Designing an antibody Fv against janus-B

The surface that the binder covered on Drosophila pseudoobscura sex-regulated protein janus-B (janB) consisted mostly of strands and their adjoining loops, rich in lysine and interspersed with acidic side chains. Every complex described here was a computer model, so both the structures and the binding outcomes were predicted, not measured.

Target sequence: MKILNCFSLIGQCAKPILRTYTSPAADLLKLPRVDIKEGKLRYLLLSVYIHGETKHARTVVRGWNTDSHDDIYYKNVRAMEKLGLCTKCLGGGKMDNDESARKIKIHGSCKTFGAANHHKTKEILLSSSKYKNFNITVKK

Starting Fv: VH: EVQLVESGGGLVKPGGSLRLSCAASGFTFSDYAMSWVRQTPEKRLEWVATISSGGSWTYFPDSVQGRFTISRDNAKNSLYLQMNSLRAEDTAVYYCTRDEYGDYEGFDYWGQGTTVTVSS VL: DIVMTQTPLSLSVTPGQPASISCKSSQSLLDSDGKTYLNWYLQKPGQSPQLLIYEVSNRFSGVPDRFSGSGSGTDFTLKISRVEAEDVGVYYCMQGTHFPYTFGGGTKVEIK

Here is the predicted structure of the unmutated complex.
């Protein structure tokens, strides 16, 4: 199963949950561009958007200490659905995130979603305040 | 050398329960999503359940949602299907399948099957 | 649910002659990623199903080149260029583009 489309692939980009005082557009702009754990992790590059509004998608990096890329994907899809947002996976890989040494190595791929554009991932990491001063390398 | 071996099939009365097992070998089990597919006596194939490679996500068609539970133990290379509230229409051969993502969507390797008969 | 319709229901073929099986889906199987997740399986007598063709036209490992798949959108075809005795069994198409996954009703291929 290829999980590339929020609504049609898993049937879960669905009904609004109890609405807060925020809108999906506001929630999209407030999403962290980077949410990764320390250590050896799997990561996904995700496009997040308001359902039907793909031209204003926001690309985010999500990395987790788990043995499955699918687990990262589903957790993020569920979180985005609660905000009224849809998610498309742009690929994945692995990271070695050594925060004490301020080094990140990006490599590998995801069987389900293929390899992410690791250079785009690096670009996003360097745009964040936490990782802007890290030595970030992409391994061939 | 991929091998999938199902067990636990048998005869059960309507409303009963049964637990199927699948032993996997010849590949890194924790890298793959796994599925159950059943074949009815009329020889129709029907997808029954999928579990993600890490076990966090499960998917079911409406026909079994709420009655069947899929689980895995990656340390034991084992896949399970718990079937509750069984109905006559659940009578089938149940296949353990490897669900390959990426290059193809669907079931690349199949076990030999285990037979479940739901009959009064 | 996506209905997968196979024709013919059965096929009796002289050895060495070609065979062609049609599979039609009730909706397009073209995914938003540009790929079409249409697979073909063969179940030989007394055996479990085995993958032959994935993503319309790609042969799975170990599948002879006399098997070929083609099609797009809603219309798909499996061809066997020269049917051999080991090719007898029931052929199923299956779609993985839309949830839930669904199979065709099967096409039985026999040698006459």
């Amino acid at each position: 199963m290829k999980i590339l489309n929020c609504f049609s692939l898993i049937g879960q980009c669905a009904k609004p949950i109890l609405r807060t005082y925020t809108s999906p557009a506001a929630d999209l702009l407030k999403l962290p561009r980077v949410d990764i754990k320390e250590g050896k992790l799997r990561y996904l590059l995700l496009s997040v958007y308001i359902h039907g509004e793909t031209k204003h998608a926001r690309t985010v990096v999500r990395g987790w200490n788990t043995d499955s890329h699918d687990d990262i994907y589903y957790k993020n899809v569920r979180a985005m659905e609660k905000l009224g947002l849809c998610t498309k996976c742009l690929g994945g890989g692995k990271m070695d995130n050594d925060e004490s040494a301020r080094k990140i190595k990006i490599h590998g791929s995801c069987k389900t979603f293929g390899a992410a554009n690791h250079h785009k991932t690096k670009e996003i990491l360097l745009s964040s305040s936490k990782y802007k001063n890290f030595n970030i390398t992409v391994k061939k | 050398e991929v091998q999938l071996v199902e067990s636990g099939g048998g005869l059960v009365k309507p409303g009963g329960s049964l637990r199927l097992s699948c032993a996997a070998s010849g590949f890194t089990f924790s890298d793959y999503a796994m599925s159950w597919v059943r074949q009815t006596p009329e020889k129709r194939l029907e997808w029954v359940a999928t579990i993600s490679s890490g076990g966090s996500w499960t998917y079911f068609p409406d026909s079994v949602q709420g009655r069947f539970t899929i689980s895995r133990d990656n340390a034991k290379n084992s896949l399970y299907l718990q079937m509750n509230s069984l109905r006559a229409e659940d009578t089938a051969v149940y296949y353990c399948t490897r669900d390959e993502y990426g290059d193809y969507e669907g079931f690349d390797y199949w076990g030999q099957g285990t037979t479940v008969t739901v009959s009064s | 649910d996506i209905v997968m319709t196979q024709t013919p229901l059965s096929l009796s073929v002289t050895p060495g002659q070609p065979a062609s099986i049609s599979c039609k889906s009730s909706q397009s199987l073209l995914d938003s990623d540009g790929k079409t997740y249409l697979n073909w399986y063969l179940q030989k007598p007394g055996q479990s199903p085995q993958l032959l063709i994935y993503e319309v036209s790609n042969r799975f490992s170990g599948v002879p080149d006399r098997f070929s798949g083609s099609g797009s959108g809603t219309d798909f075809t499996l061809k066997i260029s020269r049917v051999e005795a080991e090719d007898v069994g029931v052929y199923y198409c299956m779609q993985g583009t839309h949830f839930p996954y669904t199979f065709g009703g099967g096409t039985k291929v026999e040698i006459k």

Binder residues carry HC (heavy chain) or LC (light chain), and numbering runs sequentially along each chain, without an antibody scheme. Each variant was built on and compared with the reference, the best design so far. The first reference was the starting Fv, which could not be placed reliably on janB.

1. HC W57->Y + LC T97->D left predicted binding as poor as before. The replacements made a CDR-H2 aromatic smaller and added an acid to CDR-L3, but neither design had a trustworthy pose from which to read contacts.

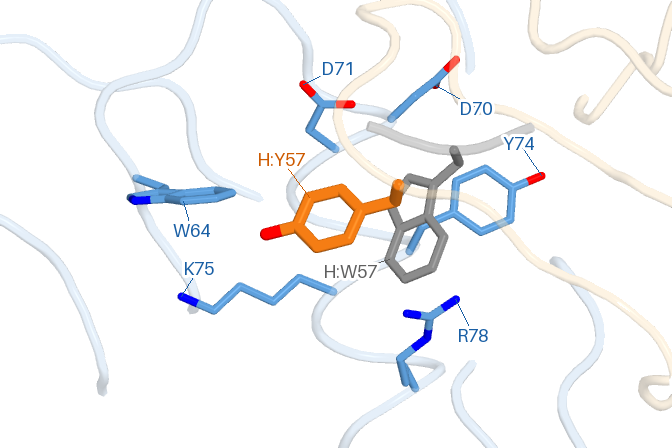
HC W57->Y is shown with target W64, D70, D71 and Y74, with the old side chain gray, the new one orange and target residues blue. Each close-up shows one of several predicted models, with close polar atoms joined by dashes; the discussion ignores those that don't recur across predictions.

2. HC S56->K + HC Y101->K + LC D31->M + LC D33->L + LC F99->Y was level with the reference by the score. Adding two lysines and removing two CDR-L1 acids made the loops more positive, yet their placement stayed uncertain.

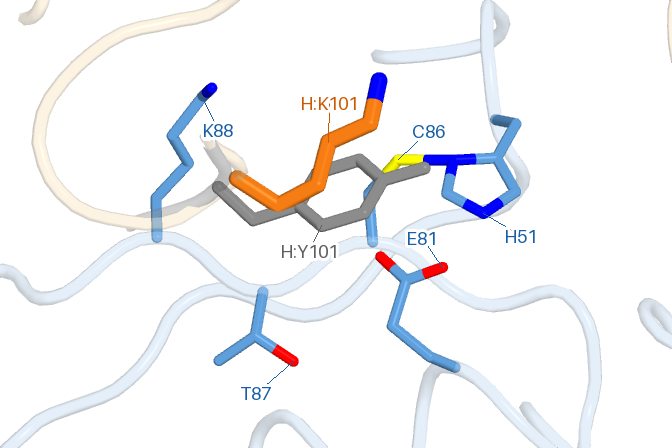
HC Y101->K is shown with target H51, E81 and K88, the old binder laid onto the new pose.

3. With HC S30->D + HC A33->Y + HC W57->Y, predicted affinity stayed equally low. An acid and a large ring in CDR-H1, together with the CDR-H2 tyrosine, produced no dependable interface.

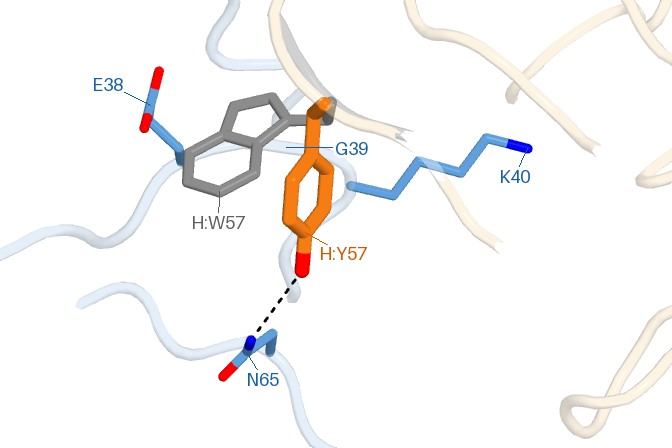
HC W57->Y appears with target E38, G39, K40 and N65, the old binder superposed on the new pose.

4. HC W57->Y + LC H98->Y + LC F99->W made no difference to predicted binding. Larger aromatics in CDR-L3 left the docking unresolved, and the starting Fv remained the reference.

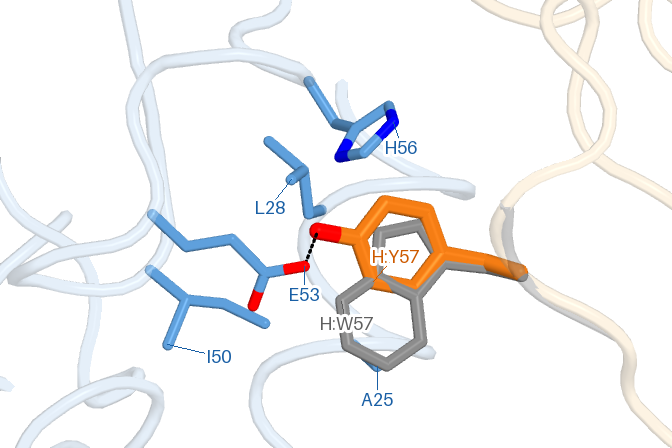
HC W57->Y appears with target L28, I50, E53 and H56, the old binder laid onto the new pose.

5. Predicted affinity was higher with HC A33->S + HC T50->Y + HC S53->Y + HC W57->Y + HC Y101->W, which became the reference. CDR-H2 was now rich in tyrosine and CDR-H3 carried a tryptophan, both side chains that combine broad packing faces with hydrogen bonding. The pose was still unreliable, however, so no contact or single replacement could be credited.

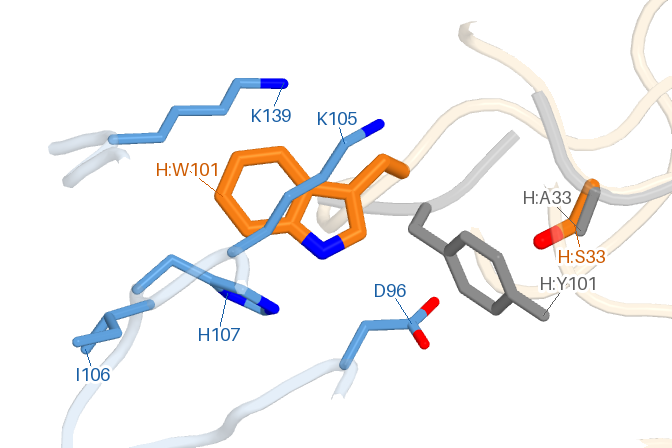
HC Y101->W + HC A33->S is shown with target D96, K105, I106, H107 and K139, the old binder superposed on the new pose.

6. HC S52->N + HC Y53->Q + LC T97->Q was probably inferior by the score and was dropped. All three positions became amides, at the cost of a newly acquired CDR-H2 ring. That loss may have mattered, but neither model was firm enough to show why.

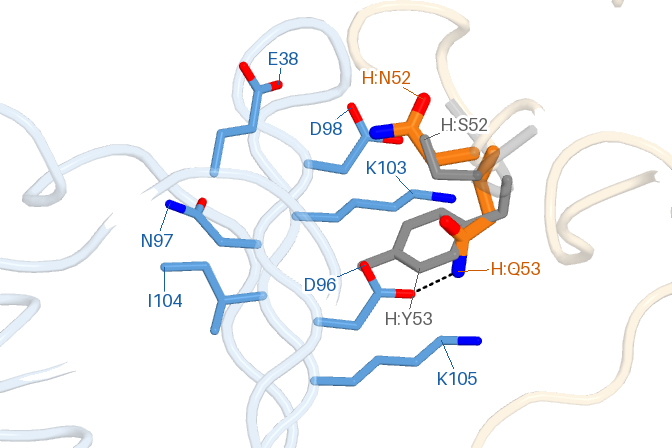
HC Y53->Q + HC S52->N is shown with target E38, D96, D98, K103 and K105.

7. HC T97->A + HC D99->Y gave far stronger predicted binding and was carried forward. The Fv now had a credible pose, in which HC Y99 hydrogen-bonded to target K40, while HC A97, at the base of CDR-H3, made no persistent target contact. A smaller side chain at the base and a neutral ring in place of an acid may have helped the loop settle, although their contributions were not separated.

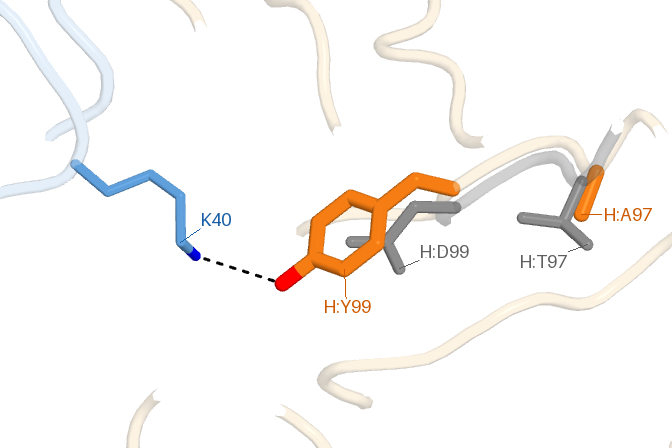
HC D99->Y + HC T97->A is drawn with target K40.

8. HC Y104->W + LC N39->Y + LC Y101->W left predicted affinity about the same and was not kept. In CDR-L3, LC W101 rested against target K40, which the tyrosine had only grazed. The other two positions had no stable target contact before or after. Elsewhere, LC Y37 gained a hydrogen bond to target K94 and HC D31 lost its salt bridge to target K103, so gains and losses may have cancelled.

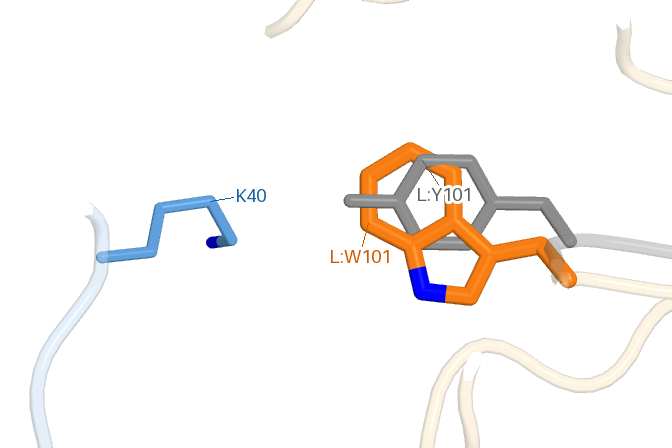
LC Y101->W is drawn with target K40.

9. Predicted binding was far weaker with HC Y53->K + HC G55->H + HC S56->Y, so the reference stood. HC Y53 had lain against target D96, D98, K103 and K105, hydrogen-bonding to the backbone of D96 and K103. The HC G55 backbone had bonded to target D98, and HC S56 had bonded to target E38 while touching D98 and S100. The variant lost its defined pose altogether. Removing the ring and crowding this CDR-H2 turn plausibly spoiled a close fit, though no replacement could be blamed alone.

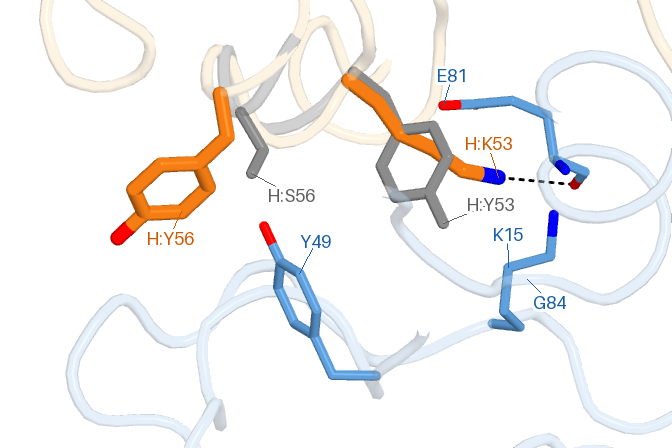
HC Y53->K + HC S56->Y appears with target K15, Y49, E81 and G84, the old binder laid onto the new pose.

10. HC Y99->E + HC Y104->W + LC Y101->W had lower predicted affinity and was set aside. HC E99 turned the hydrogen bond to target K40 into a salt bridge, HC W104 found no steady partner, and LC W101 only brushed that lysine. Meanwhile, HC Y57 lost its hydrogen bond to target D96, and HC W101 lost its packing against target D96 and I106. Together with variant 7, this suggested that an acid suited HC position 99 poorly, even when it could pair with a lysine.

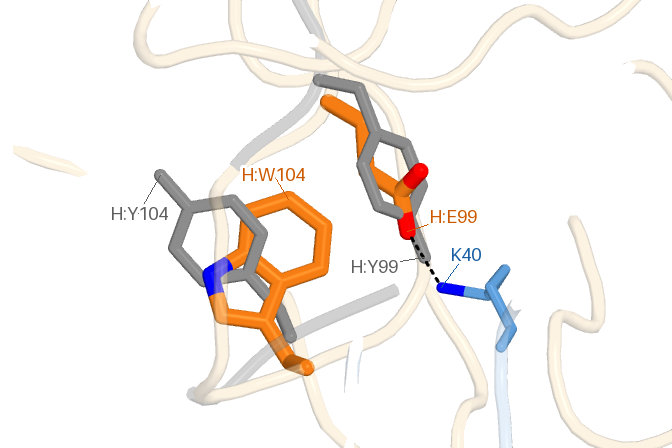
HC Y99->E + HC Y104->W is shown with target K40.

11. HC Y104->L + HC G106->A + LC Y101->W was slightly superior by the score and became the reference. Neither CDR-H3 position engaged the target steadily before or after, and LC W101 skimmed target K40 as the tyrosine had. HC Y99 even lost its hydrogen bond to that lysine. The contacts did not explain the small gain.

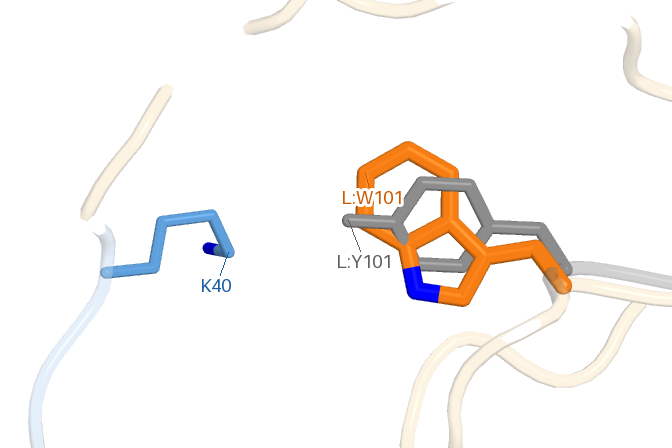
LC Y101->W is shown with target K40.

12. After HC E105->D + HC Y109->I, predicted binding was essentially unchanged, and the reference stayed. The shorter acid gave up a salt bridge to target K40 and only just reached target H107, while neither residue at HC position 109 made a lasting contact. HC Y59 lost its packing against target K40, and HC W101 lost its packing and backbone bond to target K139. In apparent compensation, the HC G102 backbone bonded to target H107 and K139, and HC D103 leaned on the latter.

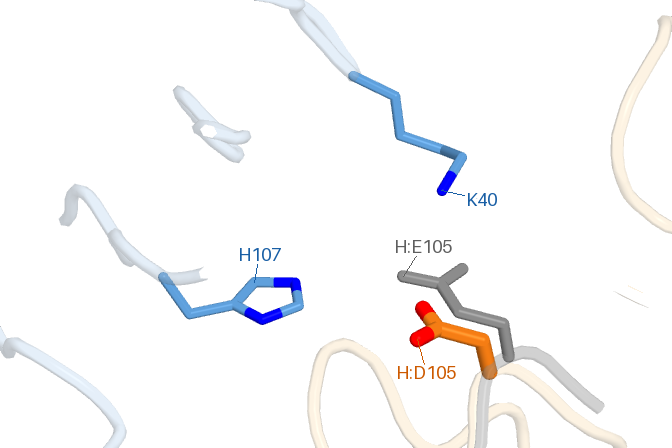
HC E105->D is drawn with target K40 and H107.

13. HC D103->E + LC G96->D + LC F99->Y gave weaker predicted binding and was dropped. HC position 103 traded a glancing contact with target K140 for one with K139. LC D96, like the glycine, had no steady partner, and LC Y99 merely grazed target K40, where phenylalanine had packed. HC W101 gained packing against target K40 and LC Y37 bonded to target K94, but hydrogen bonds involving backbone were lost from HC Y53, S56 and W101 to target D96, D98 and K139, respectively. Those losses may have outweighed the gains.

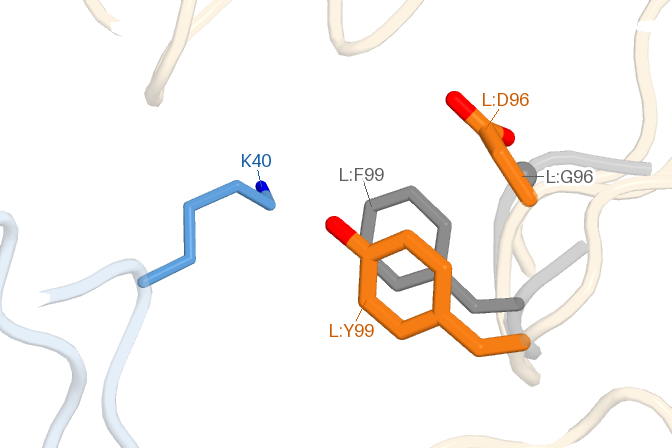
LC F99->Y + LC G96->D is drawn with target K40.

14. HC E100->Y slightly lowered predicted affinity and was not kept. The CDR-H3 glutamate had formed a salt bridge with target K139, whereas the tyrosine made no consistent contact. As the only replacement, it pointed to a modest contribution from that charge pair.

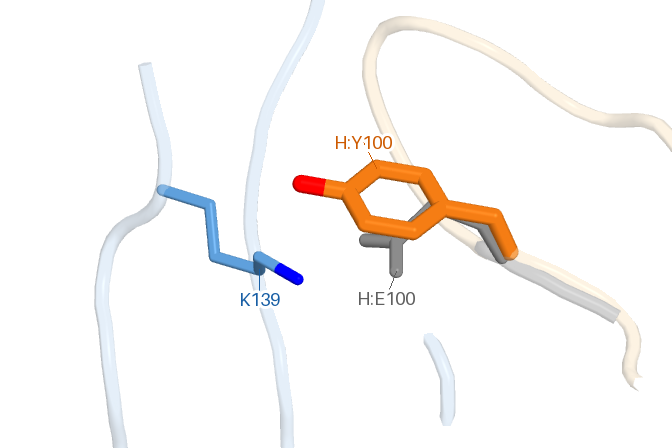
HC E100->Y is shown with target K139.

The best design was variant 11, which combined its own replacements with those of variants 5 and 7. Its predicted binding was far stronger than that of the starting Fv, and its interface was modelled with moderate confidence.

Final Fv: VH: EVQLVESGGGLVKPGGSLRLSCAASGFTFSDYSMSWVRQTPEKRLEWVAYISYGGSYTYFPDSVQGRFTISRDNAKNSLYLQMNSLRAEDTAVYYCARYEWGDLEAFDYWGQGTTVTVSS VL: DIVMTQTPLSLSVTPGQPASISCKSSQSLLDSDGKTYLNWYLQKPGQSPQLLIYEVSNRFSGVPDRFSGSGSGTDFTLKISRVEAEDVGVYYCMQGTHFPWTFGGGTKVEIK

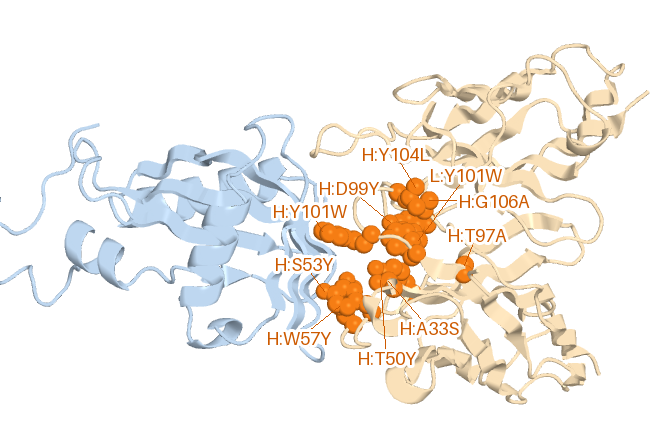
The whole final complex is shown with the target pale blue, the binder pale orange and the side chains that differ from the start as orange spheres.

The predictions favored aromatics lying across the target's strands: HC Y53 against target D96, D98, K103 and K105, and HC W101 against target K94 to D96, K105 to H107 and K139. HC Y50, Y57 and Y59 and LC F99 packed around target K40, whose long aliphatic stem suits ring faces. Small residues at HC S52, G54, G55 and S56 supplied hydrogen bonds to target D98. Acids met the surrounding positive charges: HC D31 with target K103, HC E100 with target K139, LC D31 with target R42 and K94, and LC D33 with target K94. The bridge from HC E105 to target K40 appeared replaceable.

The models preferred alanine at HC 97 together with tyrosine at HC 99. They disfavored variants that put an acid at HC 99, removed the acid at HC 100, or gave up the HC Y53 ring while enlarging its neighbors. Apart from HC 100, these preferences were inferred from grouped replacements.